Researcher: The target is a cupin from Hyphomicrobiales, possibly one domain of the protein. The site spans several strands and neighbouring loops, and the binder is a nanobody.

Target: MTASVKVRRLRADASGLSRFDTFEIERAMTIFAPPALPFPVSKPTSASRFVLLQLPAGWIGERHPSPARQILFCLAGCVRVTPGAGKPVTVGVGDTWLMEDTTGSGHKTEVISHVPFEAAVVQIPDEELR

Starting binder: QVQLVESGGGLVQPGGSLRLSCVASGFSAAGTPANWFRQAPGKEREFVAGVGGTSGRLYYADSVKGRFTVSRDDAKNTVYLQMNSLKPEDTGVYYCKRPHPEGFGDLWGQGTQVTVSS

Structure prediction before any mutation:
């Protein structure tokens, strides 16, 4: 068993206020690319489609719920995400953010890096990463 | 072509009731989340109530809990907001929001006016 990936998860409470919690995706030693020796791989996650996005430095978004259940992988820069309740969370390079707040008042996103924020956003089915 | 149309707003006295409808046309919205927002003059748009996608879980802002009920009828491609025990503070334009079928964005209706006044 090798290191888990910590995921920042944002989901709405019963009042429609989004909150962050954390869960982990385990990676296990896997024969993934024979003849290569095993290396740590997570269980496959089904996905429908993805985008690559860029937000300029200083970008400030309006509060909104996520349009779909989706996972963000930060590739460059850094954002501050303000949930409906609780403290803001920073999402930077190497961080993973699962957006489940498709109902409720949503969240606000602000680019806080001096370089643009770049990310892959992948839509995933409700049953994945549970 | 692809749109959400709200209806059922109107003028009502305090303590009265209204039922809002939001019909999706041009696409099937079955199994997708739905949200009601409202906006009073001079204020920001605020969340009112919503229903989760496949989960069907119901969400209510604290200000409307116990008075409003959201429901979704996928066969009719419609989301409802039953508003009971209405107060003057509930006055505003009520908007329906659902996922856009073709992208990563949102689809909003044009809104329906609710006025609670004696």
């Amino acid at each position: 068993m090798t290191a888990s990936v910590k995921v920042r998860r944002l989901r709405a409470d019963a009042s429609g206020l989004s909150r962050f919690d954390t869960f982990e995706i385990e990676r296990a030693m896997t024969i993934f690319a024979p003849p290569a020796l095993p290396f740590p791989v997570s269980k496959p996650t089904s996905a429908s489609r993805f985008v690559l996005l860029q937000l300029p430095a200083g970008w400030i978004g309006e509060r909104h719920p996520s349009p779909a259940r989706q996972i963000l992988f930060c590739l460059a820069g850094c954002v501050r995400v303000t949930p409906g309740a609780g403290k803001p969370v920073t999402v930077g390079v190497g961080d993973t953010w699962l957006m489940e707040d498709t109902t409720g008042s949503g969240h606000k996103t602000e680019v806080i890096s001096h370089v643009p924020f770049e990310a892959a956003v992948v839509q995933i089915p409700d049953e994945e990463l549970r | 072509q692809v749109q959400l149309v709200e209806s059922g707003g109107g003028l009502v006295q305090p303590g009265g009731s209204l039922r809002l409808s939001c019909v999706a046309s041009g696409f099937s919205a079955a199994g997708t989340p739905a949200n009601w927002f409202r906006q009073a003059p001079g204020k920001e748009r605020e969340f009112v109530a919503g229903v989760g996608g496949t989960s069907g879980r119901l969400y209510y802002a604290d200000s409307v809990k116990g008075r409003f009920t959201v429901s979704r009828d996928d066969a009719k491609n419609t989301v409802y907001l039953q508003m009971n025990s209405l107060k003057p503070e509930d006055t505003g334009v009520y908007y329906c929001k659902r996922p856009h079928p073709e992208g990563f964005g949102d689809l909003w209706g044009q809104g329906t006016q609710v006025t609670v006044s004696s």

Modeller: All structures and binding effects here are computed from modelled interfaces, not measured. Numbering runs sequentially along each chain, without an antibody scheme. Each variant is compared with the reference, the best design so far.

Researcher: Binder Y59, in CDR2, rests against target A12, D13, A14, G16 and T103. With Y59Q, would the complex be more or less stable?

Modeller: Much less stable, by prediction, and no reliable pose emerges. Glutamine probably cannot replace the broad ring that spans those residues.

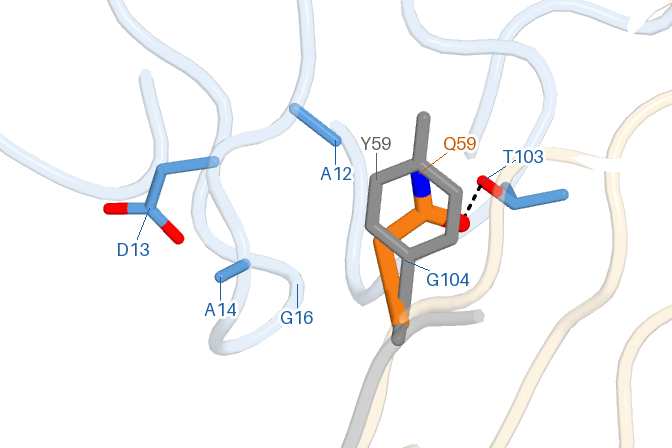
Y59Q near target A12, D13, A14 and T103, with the old side chain gray, the new one orange and target residues blue. In every panel, a dashed line is a polar contact in that particular model; only those that persist from model to model count as bonds in the text.

Researcher: In CDR3, F104 lies against target R49, F50, V51, V121 and Q123, while G105 grazes target P67. How do F104N and G105F together affect binding?

Modeller: Negatively, the prediction says, with the pose uncertain. Asparagine likely suits that largely hydrophobic patch poorly, though either mutation could contribute.

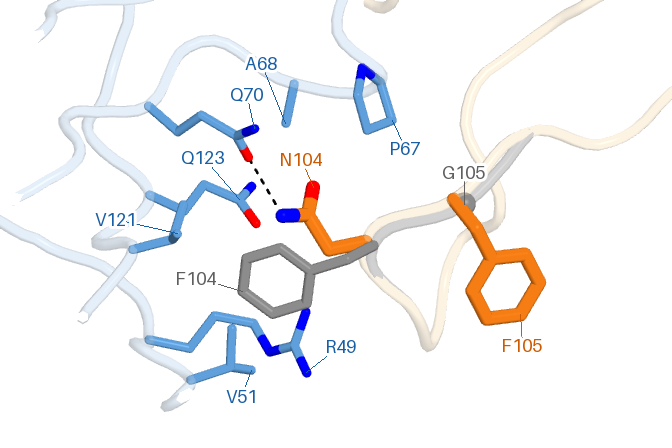
F104N and G105F with target R49, V51, P67, V121 and Q123.

Researcher: P33 in CDR1 sits against target T102. Is the P33A variant a weaker or stronger partner?

Modeller: Weaker, as modelled. Its contacts are unresolved, but proline may supply both packing and a rigidity that alanine lacks.

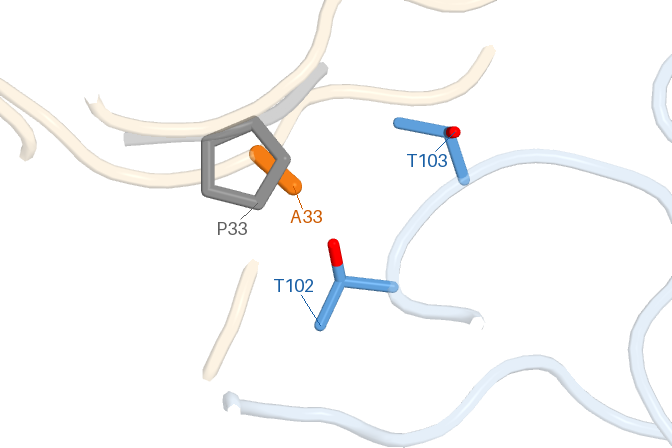
P33A beside target T102 and T103.

Researcher: Binder P101 brushes target R49, and the backbone of binder G103 hydrogen-bonds to it. Would P101N with G103Q make the complex more or less stable?

Modeller: Far less stable in the prediction, with no dependable pose. Replacing a rigid proline and a flexible glycine together may reshape CDR3.

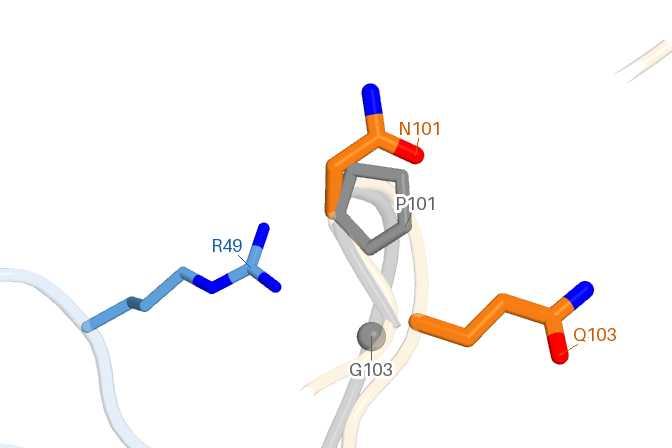
P101N and G103Q with target R49.

Researcher: Binder G50 just reaches target T103, which binder Y59 covers along with the target's A12 to A14 and G16. What is the impact of G50T with Y59F?

Modeller: Strongly negative, as computed, and the binder cannot be placed reliably. Threonine may crowd the target loop, but its effect cannot be separated from losing the tyrosine hydroxyl.

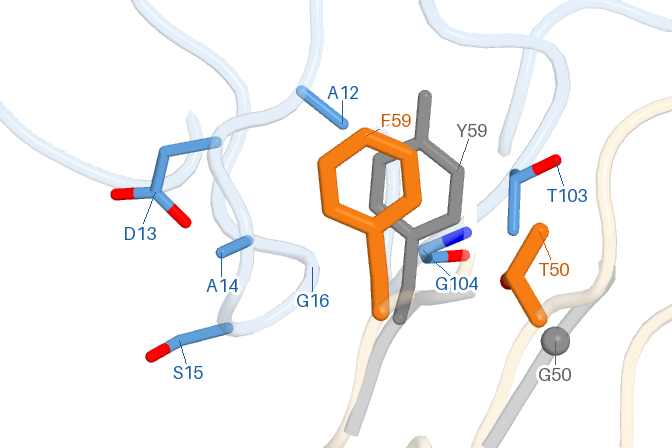
G50T and Y59F with target A12, D13, A14, G16 and T103.

Researcher: G50 and G52 in CDR2 both skim target T103. Is a variant with G50S and G52W a weaker or stronger partner?

Modeller: Much weaker, by prediction, with no clear binding geometry. These glycines may leave room for the target loop, which added side chains, especially tryptophan, would take away.

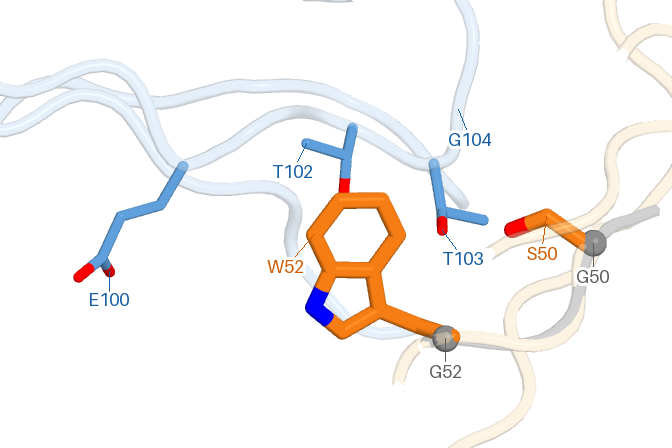
G50S and G52W near target E100, T102, T103 and G104.

Researcher: Take G50E, beside target T103, with F104I, on the strand patch around target V51 and V121. Is the complex more or less stable?

Modeller: Predicted to be far less stable, and the pose is unsettled. Glutamate may bury a charge, and isoleucine lacks the ring's flat shape. Every variant replacing binder G50 has fared badly, though always with a second mutation.

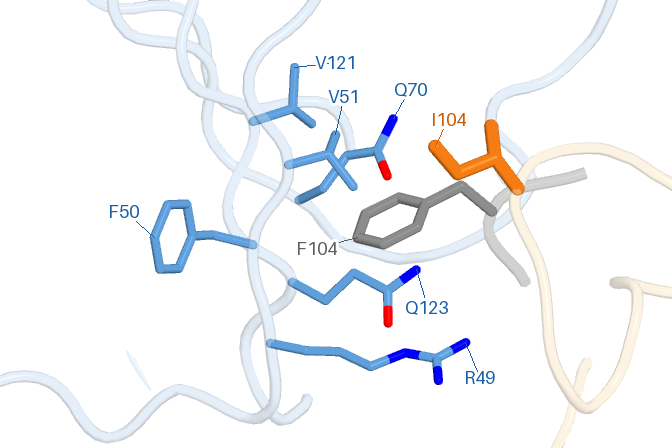
F104I with target R49, F50, V51, V121 and Q123.

Researcher: N35 in CDR1 hydrogen-bonds to the backbone of target T102 and G104 and leans on T103 between them. How would you describe the impact of N35Y?

Modeller: Very negative, the modelling suggests. No trustworthy pose results. Asparagine's short amide can both donate and accept hydrogen bonds, and tyrosine probably cannot fit the same backbone groups.

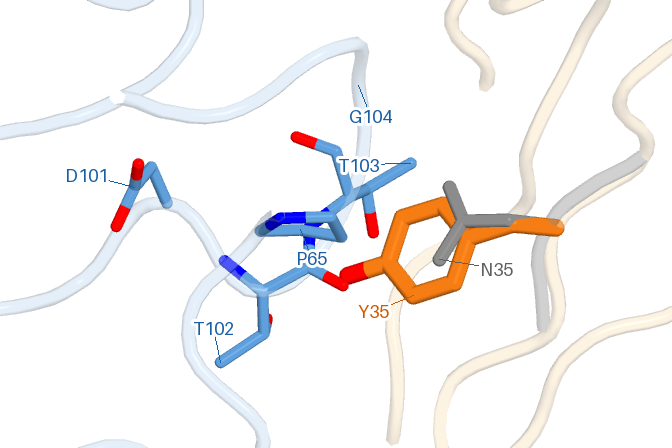
N35Y with target P65, T102, T103 and G104.

Researcher: S55 in CDR2 has no consistent contact with the target. Is the S55D variant weaker or stronger?

Modeller: Stronger, it appears from the prediction, so S55D enters the reference. Aspartate makes no consistent contact either, leaving the gain unexplained.

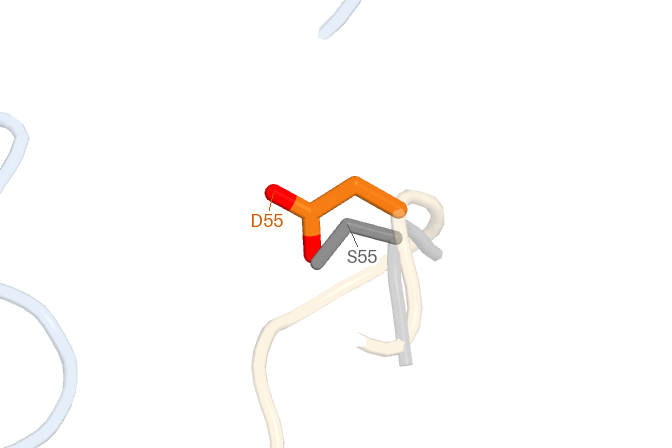
S55D, with no target residue near enough to draw.

Researcher: Binder Y59 covers the target's A12 to A14, G16 and T103. Binder P99 rests on target P67, which binder G105 grazes. Would Y59F, P99D and G105V make the complex more or less stable?

Modeller: Less stable, as computed. Binder F59 keeps all those contacts except target G16, and binder F47 gains packing against target T103. The new aspartate and valine only brush target P67. Reduced packing there and at G16 may explain the loss, but no mutation is isolated.

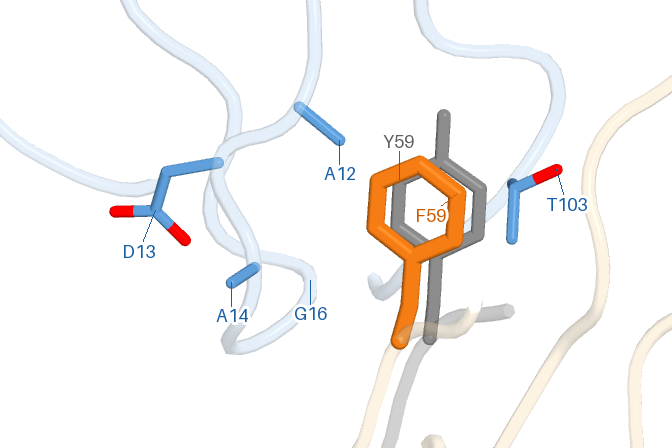
Y59F against target A12, D13, A14, G16 and T103.

Researcher: What is the impact of N35K, replacing the amide that bonds to the backbone of target T102 and G104?

Modeller: Strongly negative in the prediction, without a credible pose. Lysine is polar, but longer, charged and unable to accept a side-chain hydrogen bond. Together with N35Y, this suggests a need for asparagine's particular size and bonding pattern.

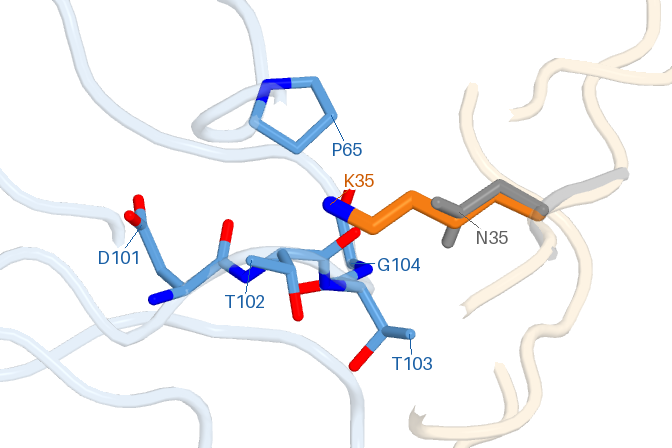
N35K with target D101, T102, T103 and G104.

Researcher: F104N alone removes the ring from target R49, F50, V51, V121 and Q123. Is that variant a weaker or stronger partner?

Modeller: Weaker, by prediction. The asparagine holds no lasting contact with the target. This isolates the position and suggests that covering the strand patch takes a substantial nonpolar surface.

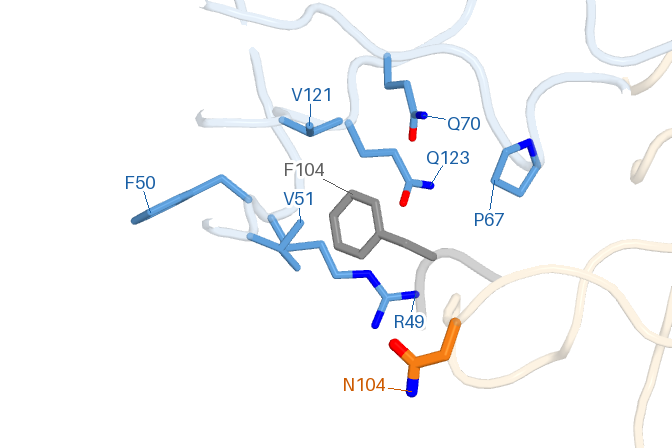
F104N with target R49, F50, V51, V121 and Q123.

Researcher: Binder N35 bonds to the target's T102 loop, binder L58 grazes target A14, and binder F104 covers the strand patch. With N35G, L58F and F104W, is the complex more or less stable?

Modeller: Much less stable, as modelled, and its arrangement is uncertain. Losing the asparagine's bonds would fit the other N35 variants, so tryptophan cannot be judged separately.

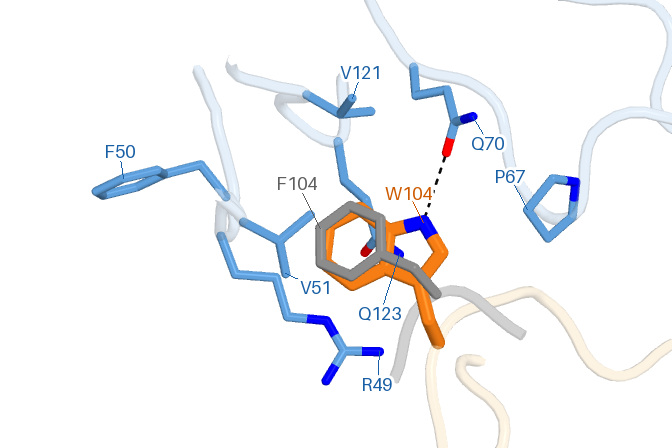
F104W with target R49, V51, P67, V121 and Q123.

Researcher: Binder Y59 lies over the target's A14 region, binder K97 meets target P65, and binder F104 sits on the strands. How do Y59G, K97R and F104P affect binding?

Modeller: Negatively, by prediction, and the pose shifts. The glycine only brushes target A14, the proline has no stable contact, and the arginine lies against target H64 and P65. Binder F37 moves from target P65 to S105. A backbone hydrogen bond to target D126 passes from binder T54 to D55, bringing two negative charges close.

Losing both rings plausibly costs packing. Yet the drop is smaller than for Y59Q alone against the earlier reference, which the contacts do not explain.

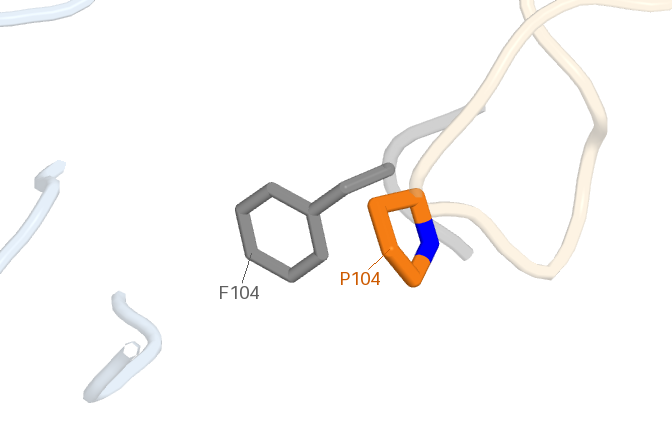
F104P, with no target residue within drawing distance.

Researcher: In the current reference, binder P99 rests on target P67, and binder G103 only skims target R49 and Q123. Is a variant with P99R and G103L weaker or stronger?

Modeller: Stronger, the prediction indicates, and both mutations are kept. Binder R99 packs against target A68, the backbone of binder L103 hydrogen-bonds to target R49, and binder D106 gains packing on target P67. CDR3 may be better seated overall. The starting glycine also makes that backbone bond, so it does not require leucine, and neither mutation earns sole credit.

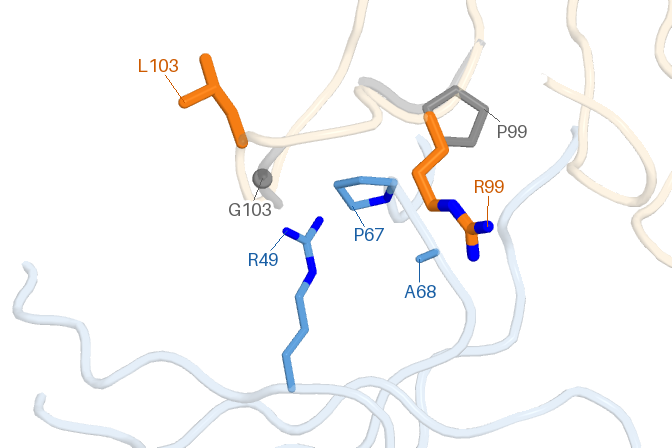
P99R and G103L with target R49, P67 and A68.

Researcher: Binder A30 has no regular target contact, binder E102 bonds through its backbone to target R49, and binder D106 rests on target P67. Would A30S, E102D and D106S make the complex more or less stable?

Modeller: More stable, as computed, and all three join the reference. Binder S30 still lacks a regular contact, D102 keeps the backbone bond, and S106 only grazes target P67. These contacts do not account for the gain; a change in loop shape or charge is only a guess.

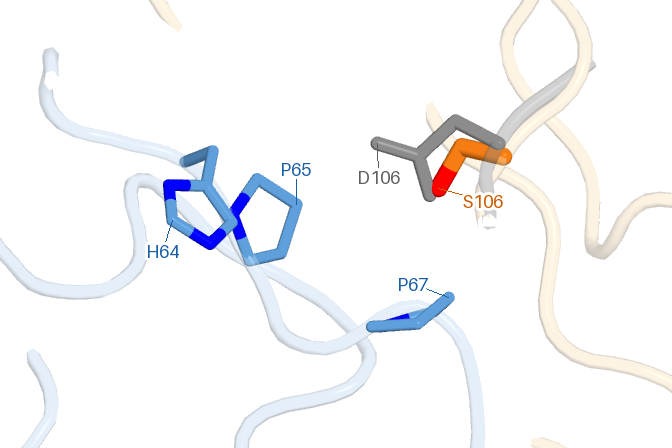
D106S near target H64, P65 and P67.

Researcher: Which design is best overall?

Modeller: The one carrying A30S, S55D, P99R, E102D, G103L and D106S. It is predicted to bind far better than the starting design, and its interface is modelled with confidence.

Final binder: QVQLVESGGGLVQPGGSLRLSCVASGFSASGTPANWFRQAPGKEREFVAGVGGTDGRLYYADSVKGRFTVSRDDAKNTVYLQMNSLKPEDTGVYYCKRRHPDLFGSLWGQGTQVTVSS

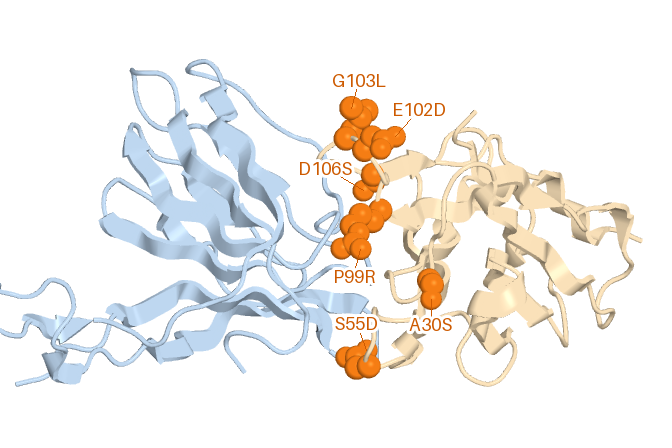
The final complex, with the target pale blue, the binder pale orange and side chains that differ from the start as orange spheres.

Researcher: What does this target want from a binder?

Modeller: The predictions favor keeping three binder anchors: N35, a short amide for the backbone of target T102 and G104; Y59, a broad ring across target A12 to A14 and T103; and F104, a nonpolar ring on the strands around target V51 and V121. They also favor binder P33 against target T102.

Around these, binder F37 and K97 meet target P65, binder F47 covers target G16 and T103 to S105, and binder Y60, D62 and K65 hydrogen-bond to target A14 or S15. Binder T54 bonds to target D126. None of these supporting positions is tested alone.

The predicted gains come from mutations outside the anchors: D55, R99 with L103, and S30 with D102 and S106. The favored CDR3 packs against target P67 and A68 while offering its backbone to target R49. The predictions argue against replacing the binder's N35, trading either anchor ring for a polar amide and, less certainly, adding side chains at its G50 and G52 or replacing its P101.